Student: The target is a YhcH/YjgK/YiaL family protein from Bdellovibrionales, with this sequence: MILDRIENHCRYPLGSAWNQAFDFLKTLSPETPEGRYDLLDEDRMFAMVMSYEPLQKEKGRPEAHNTYVDIQSTLSSIEGMYIYDRKELEIQSSYDSMKDVEFFAQNGAHEHFICVAPGEFAVFFATDAHMPQMRVPGINDLIKKVVVKVHKDLLTPNL

The starting minibinder is: MDFIEILARLYRELKRLLRGNRRDEVLDAARDLADELGLEVRKAYFDEDRSRLYVKLRAPDGIVVEFWIDYPDDDDDFRR

Co-folded model of the target and the binder:
């Protein structure tokens, strides 16, 4: 996984789709309408803008993806997330190829907690299970976020 | 004004119109305002089952956006 500031995206030479994703992210604000934004060929790269209330850990469900790499950023408030090695989790809902998602049980696997604030981004590859929508202590504000879904084949080193 | 700012303006105006206008009036206003802002409305309709206005737009630079605007809602959301 990656956690960094948006301004540092150039540290990762992952190709033109990566650069286009960050060009898009830099245009966003708390005022950006919730919805789906098609960035490259409707299914190769797109973004979802959404809002939700933070949850207590017990309500969360770890998830992972096979086809798309997530680039997640926060537009308003701060989002907490738990991070796992996918192979250490027990599958709760088998992979759904239509939604590109697998859900896992919270089984006491080794975890890391991260916060994603405005101006920051996190990247989750197929081996990175993550549990979004987590409450950051002392913060109850509605979380507004963006998830850019990039087909994994578009994230290739090139010069 | 960039595309996201234009889109945010359209979104806010449609939310305002949904509070007091007939559905055909909202759809007409959506088309008129989008045209004024240089946006192409690809699709717009009311999803009665979910109590949502659906809008699909194309920007001059080719970005396509889809969004839903909720209006008076006791509908449960399966994402909870």
């Amino acid at each position: 996984m990656i956690l960094d500031r948006i301004e540092n995206h150039c540290r990762y030479p992952l190709g033109s789709a990566w650069n286009q994703a960050f060009d898009f992210l830099k245009t966003l604000s708390p005022e950006t309408p919730e919805g789906r934004y098609d960035l490259l060929d409707e299914d190769r790269m797109f973004a979802m803008v959404m809002s939700y209330e933070p949850l207590q850990k017990e309500k969360g469900r770890p998830e992972a993806h096979n086809t798309y790499v997530d680039i997640q950023s926060t537009l308003s408030s701060i989002e907490g997330m738990y991070i796992y090695d996918r192979k250490e989790l027990e599958i709760q809902s088998s992979y759904d190829s239509m939604k590109d998602v697998e859900f896992f049980a919270q089984n006491g696997a080794h975890e890391h907690f991260i916060c994603v604030a405005p101006g920051e981004f996190a990247v989750f590859f197929a081996t990175d299970a993550h549990m979004p929508q987590m409450r950051v202590p002392g913060i109850n504000d509605l979380i507004k976020k963006v998830v850019v879904k990039v087909h994994k084949d578009l994230l290739t080193p090139n010069l | 004004m960039d595309f996201i700012e234009i889109l945010a303006r359209l979104y806010r105006e449609l939310k305002r119109l949904l509070r007091g206008n007939r559905r055909d009036e909202v759809l007409d206003a959506a088309r008129d305002l989008a045209d004024e802002l240089g946006l192409e409305v690809r699709k717009a309709y009311f999803d009665e089952d979910r109590s949502r206005l659906y809008v699909k737009l194309r920007a001059p630079d080719g970005i396509v956006v889809e969004f839903w605007i909720d209006y008076p809602d006791d509908d449960d959301d399966f994402r909870r």

Tutor: All structures and changes in binding discussed here are computed, not measured.

Student: What does L7G do to the binder?

Tutor: It is strongly disfavored by the calculation. L7, in the binder's first helix, rests against target P33 and Y37. Glycine yields no reliable bound model, probably because it removes that hydrophobic contact and loosens the helix.

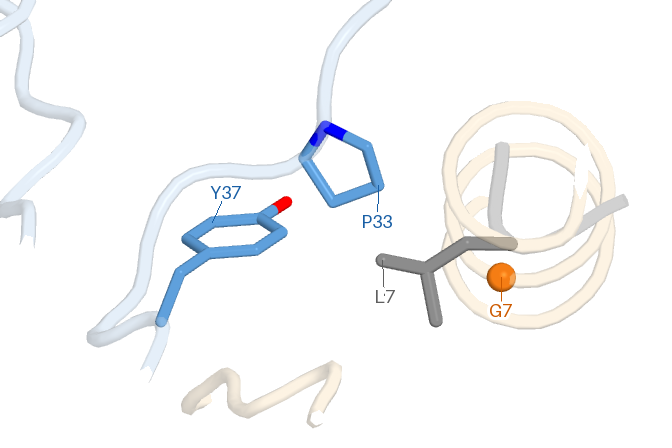
L7G laid onto the earlier design's pose near target P33 and Y37, with the old side chain gray, the new one orange and target residues blue. Here and below, any dashes link polar atoms that lie close in one sampled model; the description keeps to bonds found in a majority of the models.

Student: And V64I?

Tutor: Predicted binding is essentially unchanged. Position 64, in the binder's third strand, keeps its backbone hydrogen bond with target D38. Isoleucine adds side-chain contact with D38, and binder I4 reaches target T27, but without evident benefit, so valine stays.

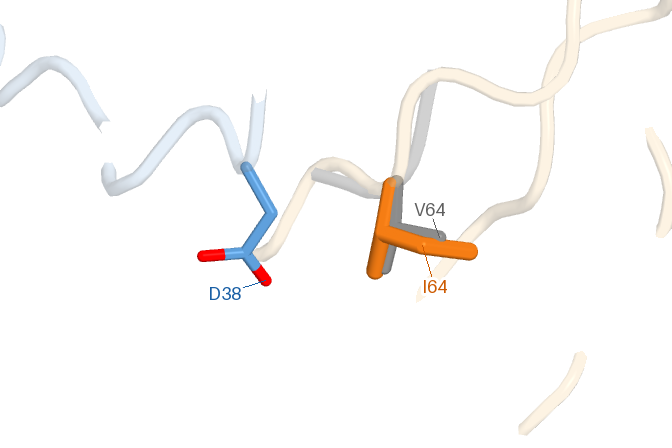
V64I beside target D38.

Student: What about its neighbor, with V65G?

Tutor: That variant is predicted to bind far worse. V65 lies against target Y37, and with glycine the complex cannot be modelled confidently. Valine likely both covers the aromatic ring and helps keep the strand extended.

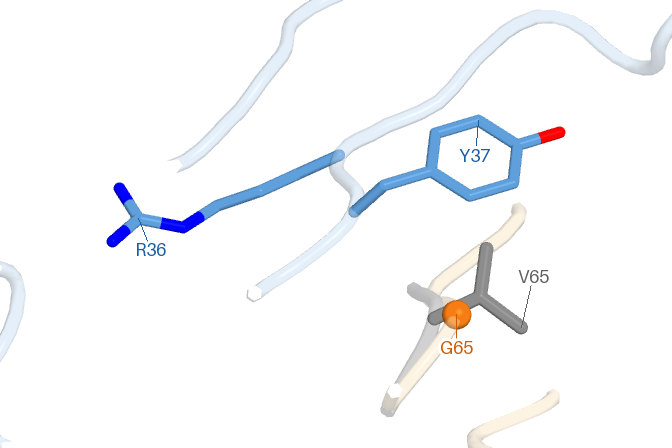
V65G with target R36 and Y37.

Student: How does E66D/F67P fare?

Tutor: The predicted effect is strongly negative. Binder E66 makes a backbone hydrogen bond with target R36 and sits near the like-charged D38, while binder F67 grazes target E34 and G35. The variant has no dependable pose. Proline could disrupt the strand, but the two mutations' effects cannot be separated.

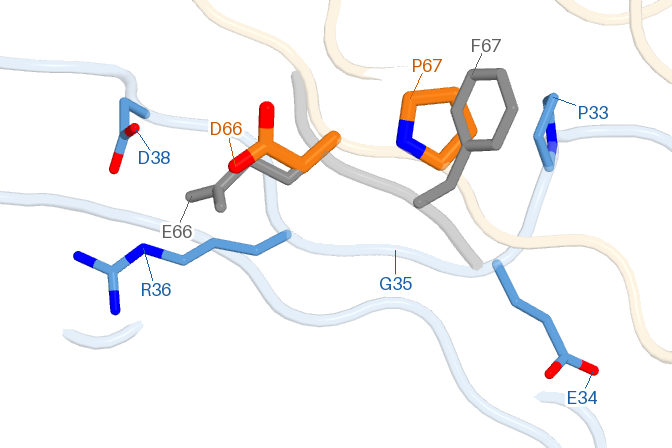
E66D/F67P beside the target's P33 to R36 stretch and D38.

Student: What happens with I63F?

Tutor: It is predicted to diminish binding. I63, also in the third strand, only brushes target D38, yet phenylalanine leaves the binder's placement uncertain. The rigid, larger ring may fit poorly here.

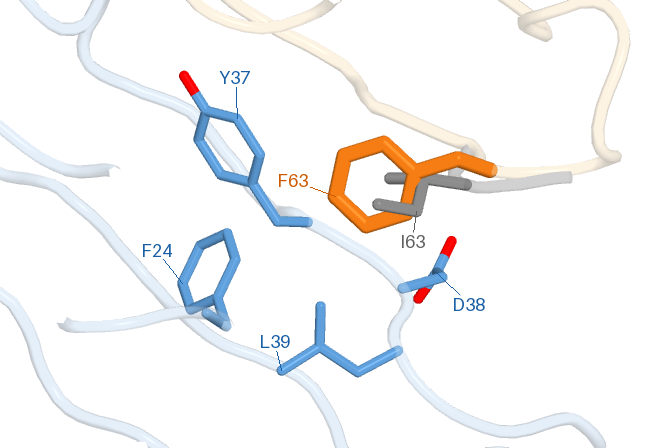
I63F among target F24, Y37, D38 and L39.

Student: And K56A, in the second strand?

Tutor: The calculation disfavors it. K56 has no persistent contact with the target, but alanine gives no trustworthy pose. The contacts do not explain this.

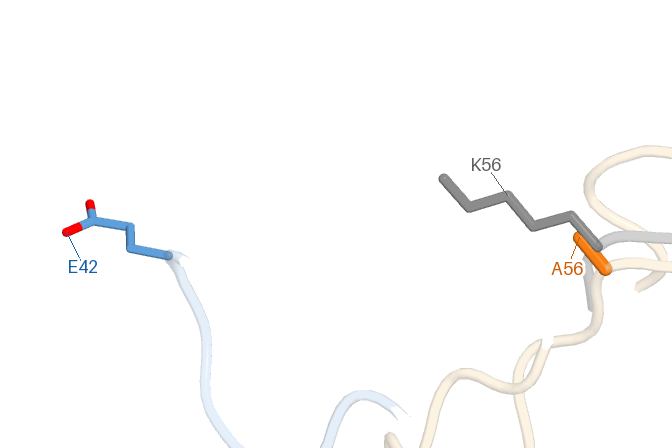
K56A with target E42.

Student: Back in the first helix, what does I4V do?

Tutor: It is predicted to bind worse. I4 nestles against target L28 and T32. Valine keeps those contacts and adds target T27, but it is one carbon smaller and may fill the space less well.

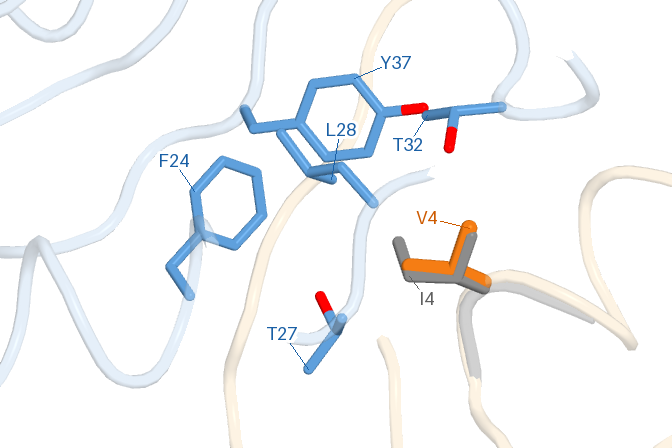
I4V near target T27, L28 and T32.

Student: And I4H?

Tutor: Histidine is strongly disfavored by the calculation. The contacts with target L28 and T32 give way to an uncertain pose. Together with valine, this suggests that the site wants both isoleucine's size and its nonpolar character.

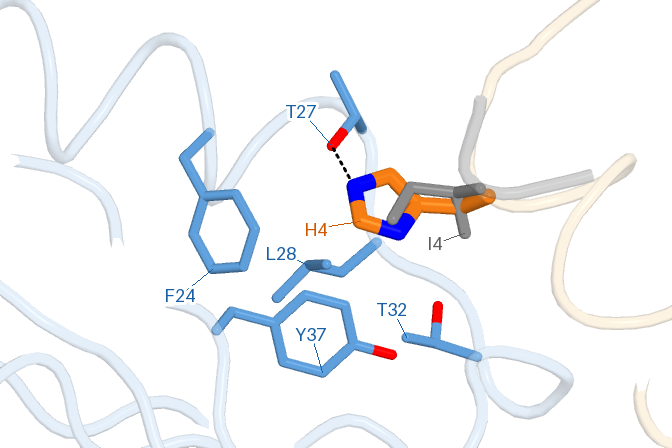
I4H near target T27, L28 and T32.

Student: How about V65T?

Tutor: It is predicted to diminish binding sharply, and no convincing complex emerges. Threonine has nearly valine's shape but puts a hydroxyl in place of a methyl. Since glycine also fares badly, the contact with target Y37 appears to need a hydrophobic side chain.

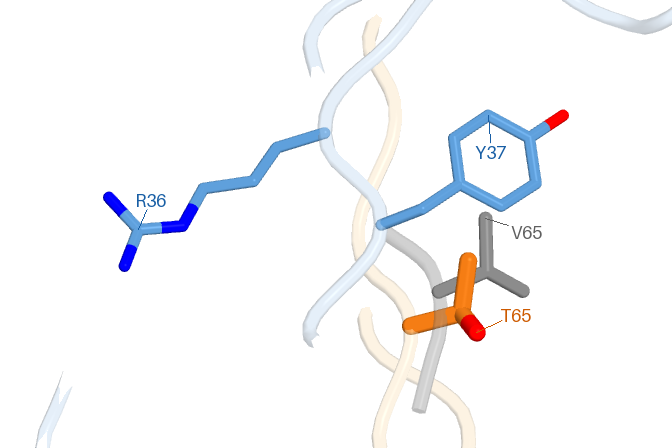
V65T with target R36 and Y37.

Student: What does Y11H do?

Tutor: It is predicted to boost binding, and this variant becomes the current lead. Like tyrosine, histidine at this first-helix position leans on target P33, and binder I4 now also reaches target Y37. The smaller ring may let the helix settle more snugly.

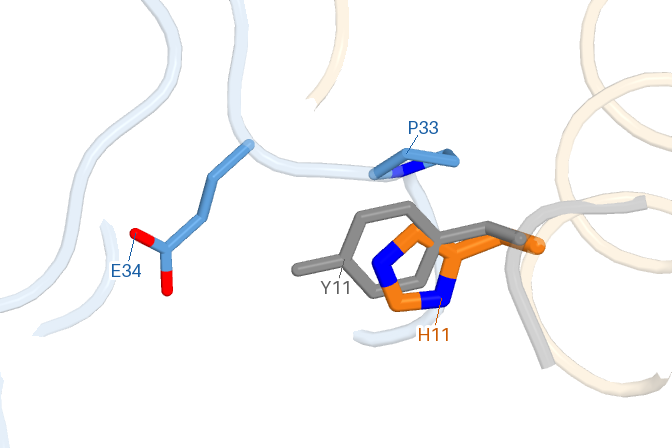
Y11H beside target P33 and E34.

Student: What about A8E on that lead?

Tutor: The predicted effect is neutral. A8, in the first helix, touches target E31. Glutamate keeps that contact, lies against target T32 and hydrogen-bonds to target S29 and T32, including the latter's backbone. Meanwhile, binder I4 trades target T32 for T27. The new bonds may only repay the cost of partly burying a charge, and alanine stays.

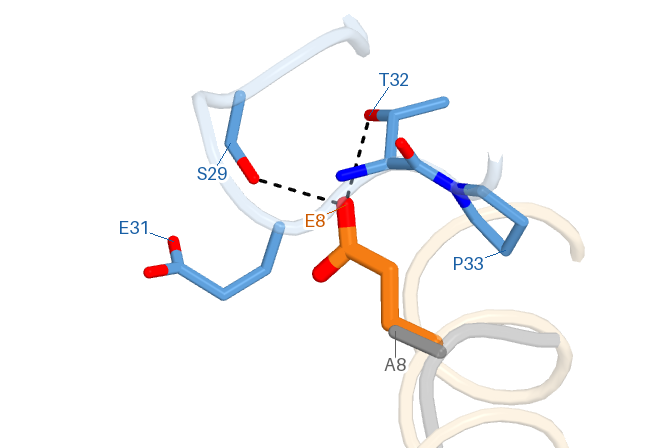
A8E with target S29, E31, T32 and P33.

Student: And F67A?

Tutor: It is predicted to bind much worse. In the current lead, binder F67 sits against target P33, and with alanine no reliable pose remains. Aromatic rings stack well on proline, so losing the ring plausibly matters, though it may also support the binder's fold.

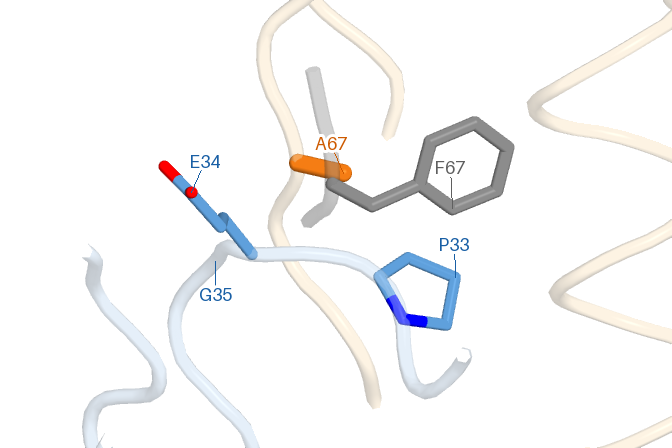
F67A near target P33, E34 and G35.

Student: What happens with W68P?

Tutor: The calculation strongly disfavors it. W68, in the third strand, contacts target E34 and G35 and shares a backbone hydrogen bond with E34. Proline loses that bond and only skims both residues, while binder I4 swaps target Y37 for T27. Proline has no backbone NH and probably distorts the strand.

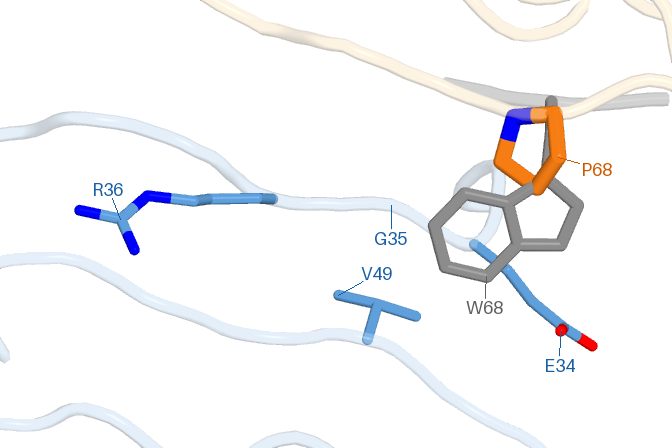
W68P with target E34, G35, R36 and V49.

Student: How does F3M/W68F turn out?

Tutor: The predicted effect is positive, making this the current lead. Position 3, in the first helix, has no lasting target contact before or after. F68 loses the bond to target E34 and lightly touches target G35 and R36, so that lost bond alone is unlikely to explain the proline result.

Elsewhere, binder E66 gains close contact and a salt bridge with target R36, and binder V64 meets target D38. Binder I4 loses target L28 and Y37, and binder L7 also loses Y37. Better strand contacts may outweigh the helix's losses, but neither mutation can be credited alone.

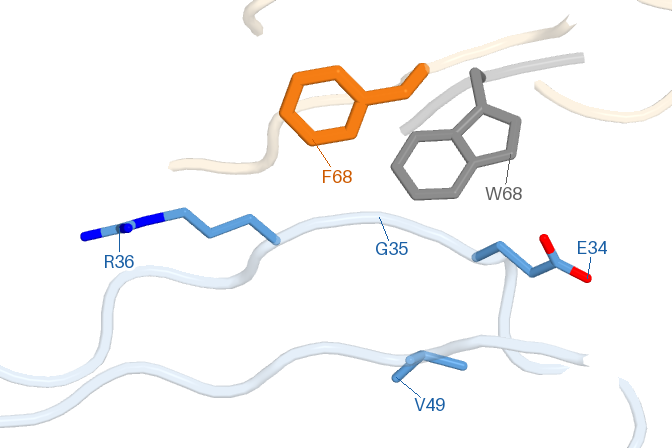
W68F with target E34, G35, R36 and V49.

Student: And I6K?

Tutor: It is favored by the calculation and joins the current lead. Neither residue at this first-helix position makes sustained target contact, although binder I63 now meets target L39. The benefit is presumably indirect, and the contacts do not reveal how it arises.

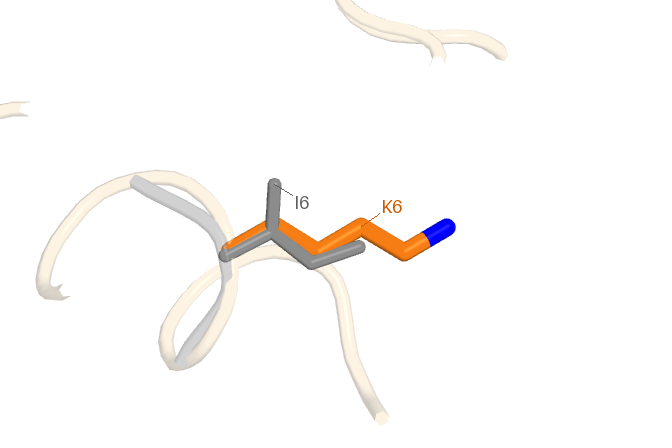
I6K, with no target residue close enough to be drawn.

Student: What does A8E do in this background?

Tutor: Here it is predicted to bind far worse. A8 now just grazes target E31 and P33. Glutamate presses on both, bringing its negative charge near E31's. The pose shifts, and binder V64 and F67 lose their side-chain contacts with target D38 and P33, respectively. Repulsion may contribute, but the earlier neutral result suggests that the cost depends on how the binder sits.

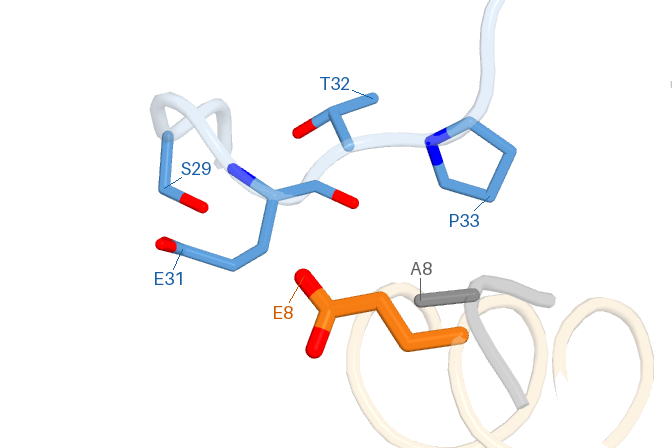
A8E with target S29, E31, T32 and P33.

Student: What about D49A?

Tutor: Predicted binding stays about the same. This binder loop position makes no regular target contact as either residue, so its charge seems unimportant to the interface. The mutation is not kept.

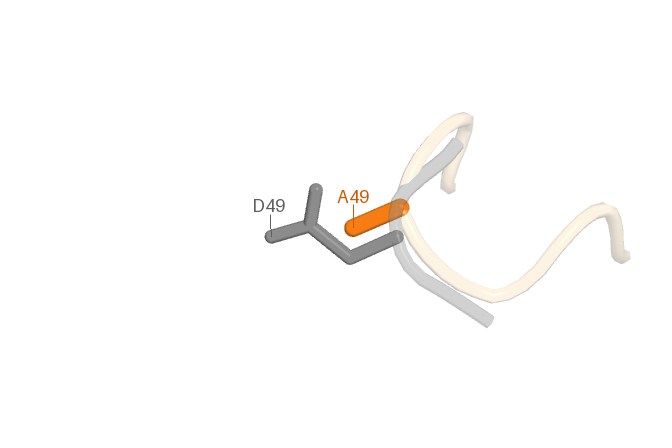
D49A, with no target residue near enough to be shown.

Student: And A8E/K15R?

Tutor: The predicted effect is strongly negative. In place of alanine's light contacts, E8 hydrogen-bonds to target S29 and lies against target E31, T32 and P33. Position 15, in the same helix, has no stable target contact as lysine or arginine. Binder E66 loses its salt bridge and side-chain contact with target R36, and binder F67 leaves target P33. A8E alone is already strongly disfavored on this lead, so it is the likely cause, and K15R brings no evident rescue.

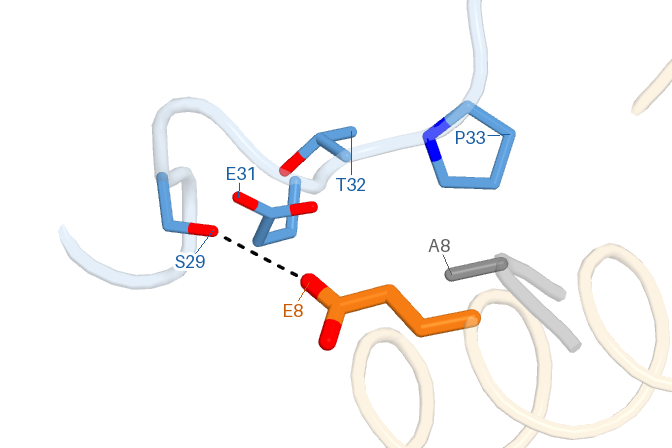
A8E, from the A8E/K15R variant, with target S29, E31, T32 and P33.

Student: What does L27A do?

Tutor: It is predicted to diminish binding. Position 27, in the binder's second helix, makes no consistent target contact either way, yet binder I63 loses target L39. Leucine may support the fold that positions the third strand.

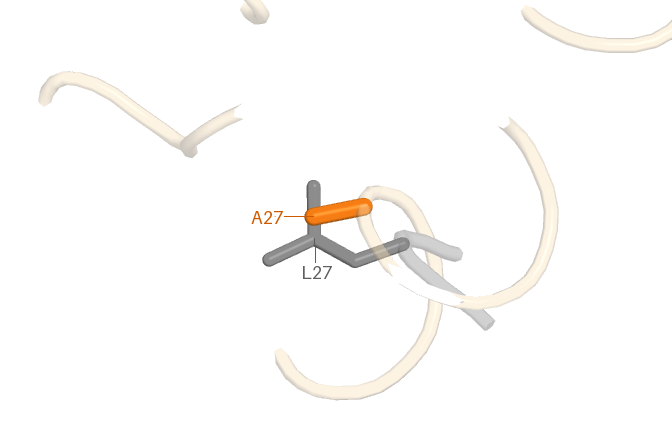
L27A, with no target residue close enough to be drawn.

Student: Which design is best overall?

Tutor: The one carrying F3M/I6K/Y11H/W68F. It has a confidently modelled interface and is predicted to bind far better than the start.

Its sequence is: MDMIEKLARLHRELKRLLRGNRRDEVLDAARDLADELGLEVRKAYFDEDRSRLYVKLRAPDGIVVEFFIDYPDDDDDFRR

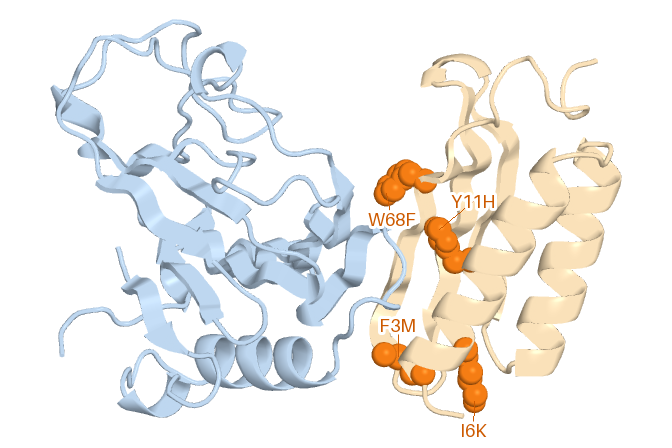
The whole final complex, with the target pale blue, the binder pale orange and side chains that differ from the start as orange spheres.

Student: So what does this target want from a binder?

Tutor: The predictions favor a binder strand paired with the target's strand, with backbone hydrogen bonds from V64 to target D38 and from E66 to target R36. E66 also forms a salt bridge with R36, despite the nearby D38. Hydrophobic side chains flank this pairing: I63 against target F24, Y37 and L39, V65 against Y37, and F67 against P33. Position 64 accepts valine or isoleucine.

On the first helix, they favor isoleucine at 4 against target T32, with leucine at 7 and histidine at 11 against target P33. Small, uncharged alanine is the safer choice at 8. Outside the main contacts, they favor K6, K56, L27 and the M3/F68 pair.

They disfavor proline in the pairing strand, stripping the side chains at 7, 65 or 67, valine at 4, polar residues at 4 or 65, and phenylalanine at 63. Glutamate at 8 is also best avoided, since even its added hydrogen bonds bring no predicted gain in binding.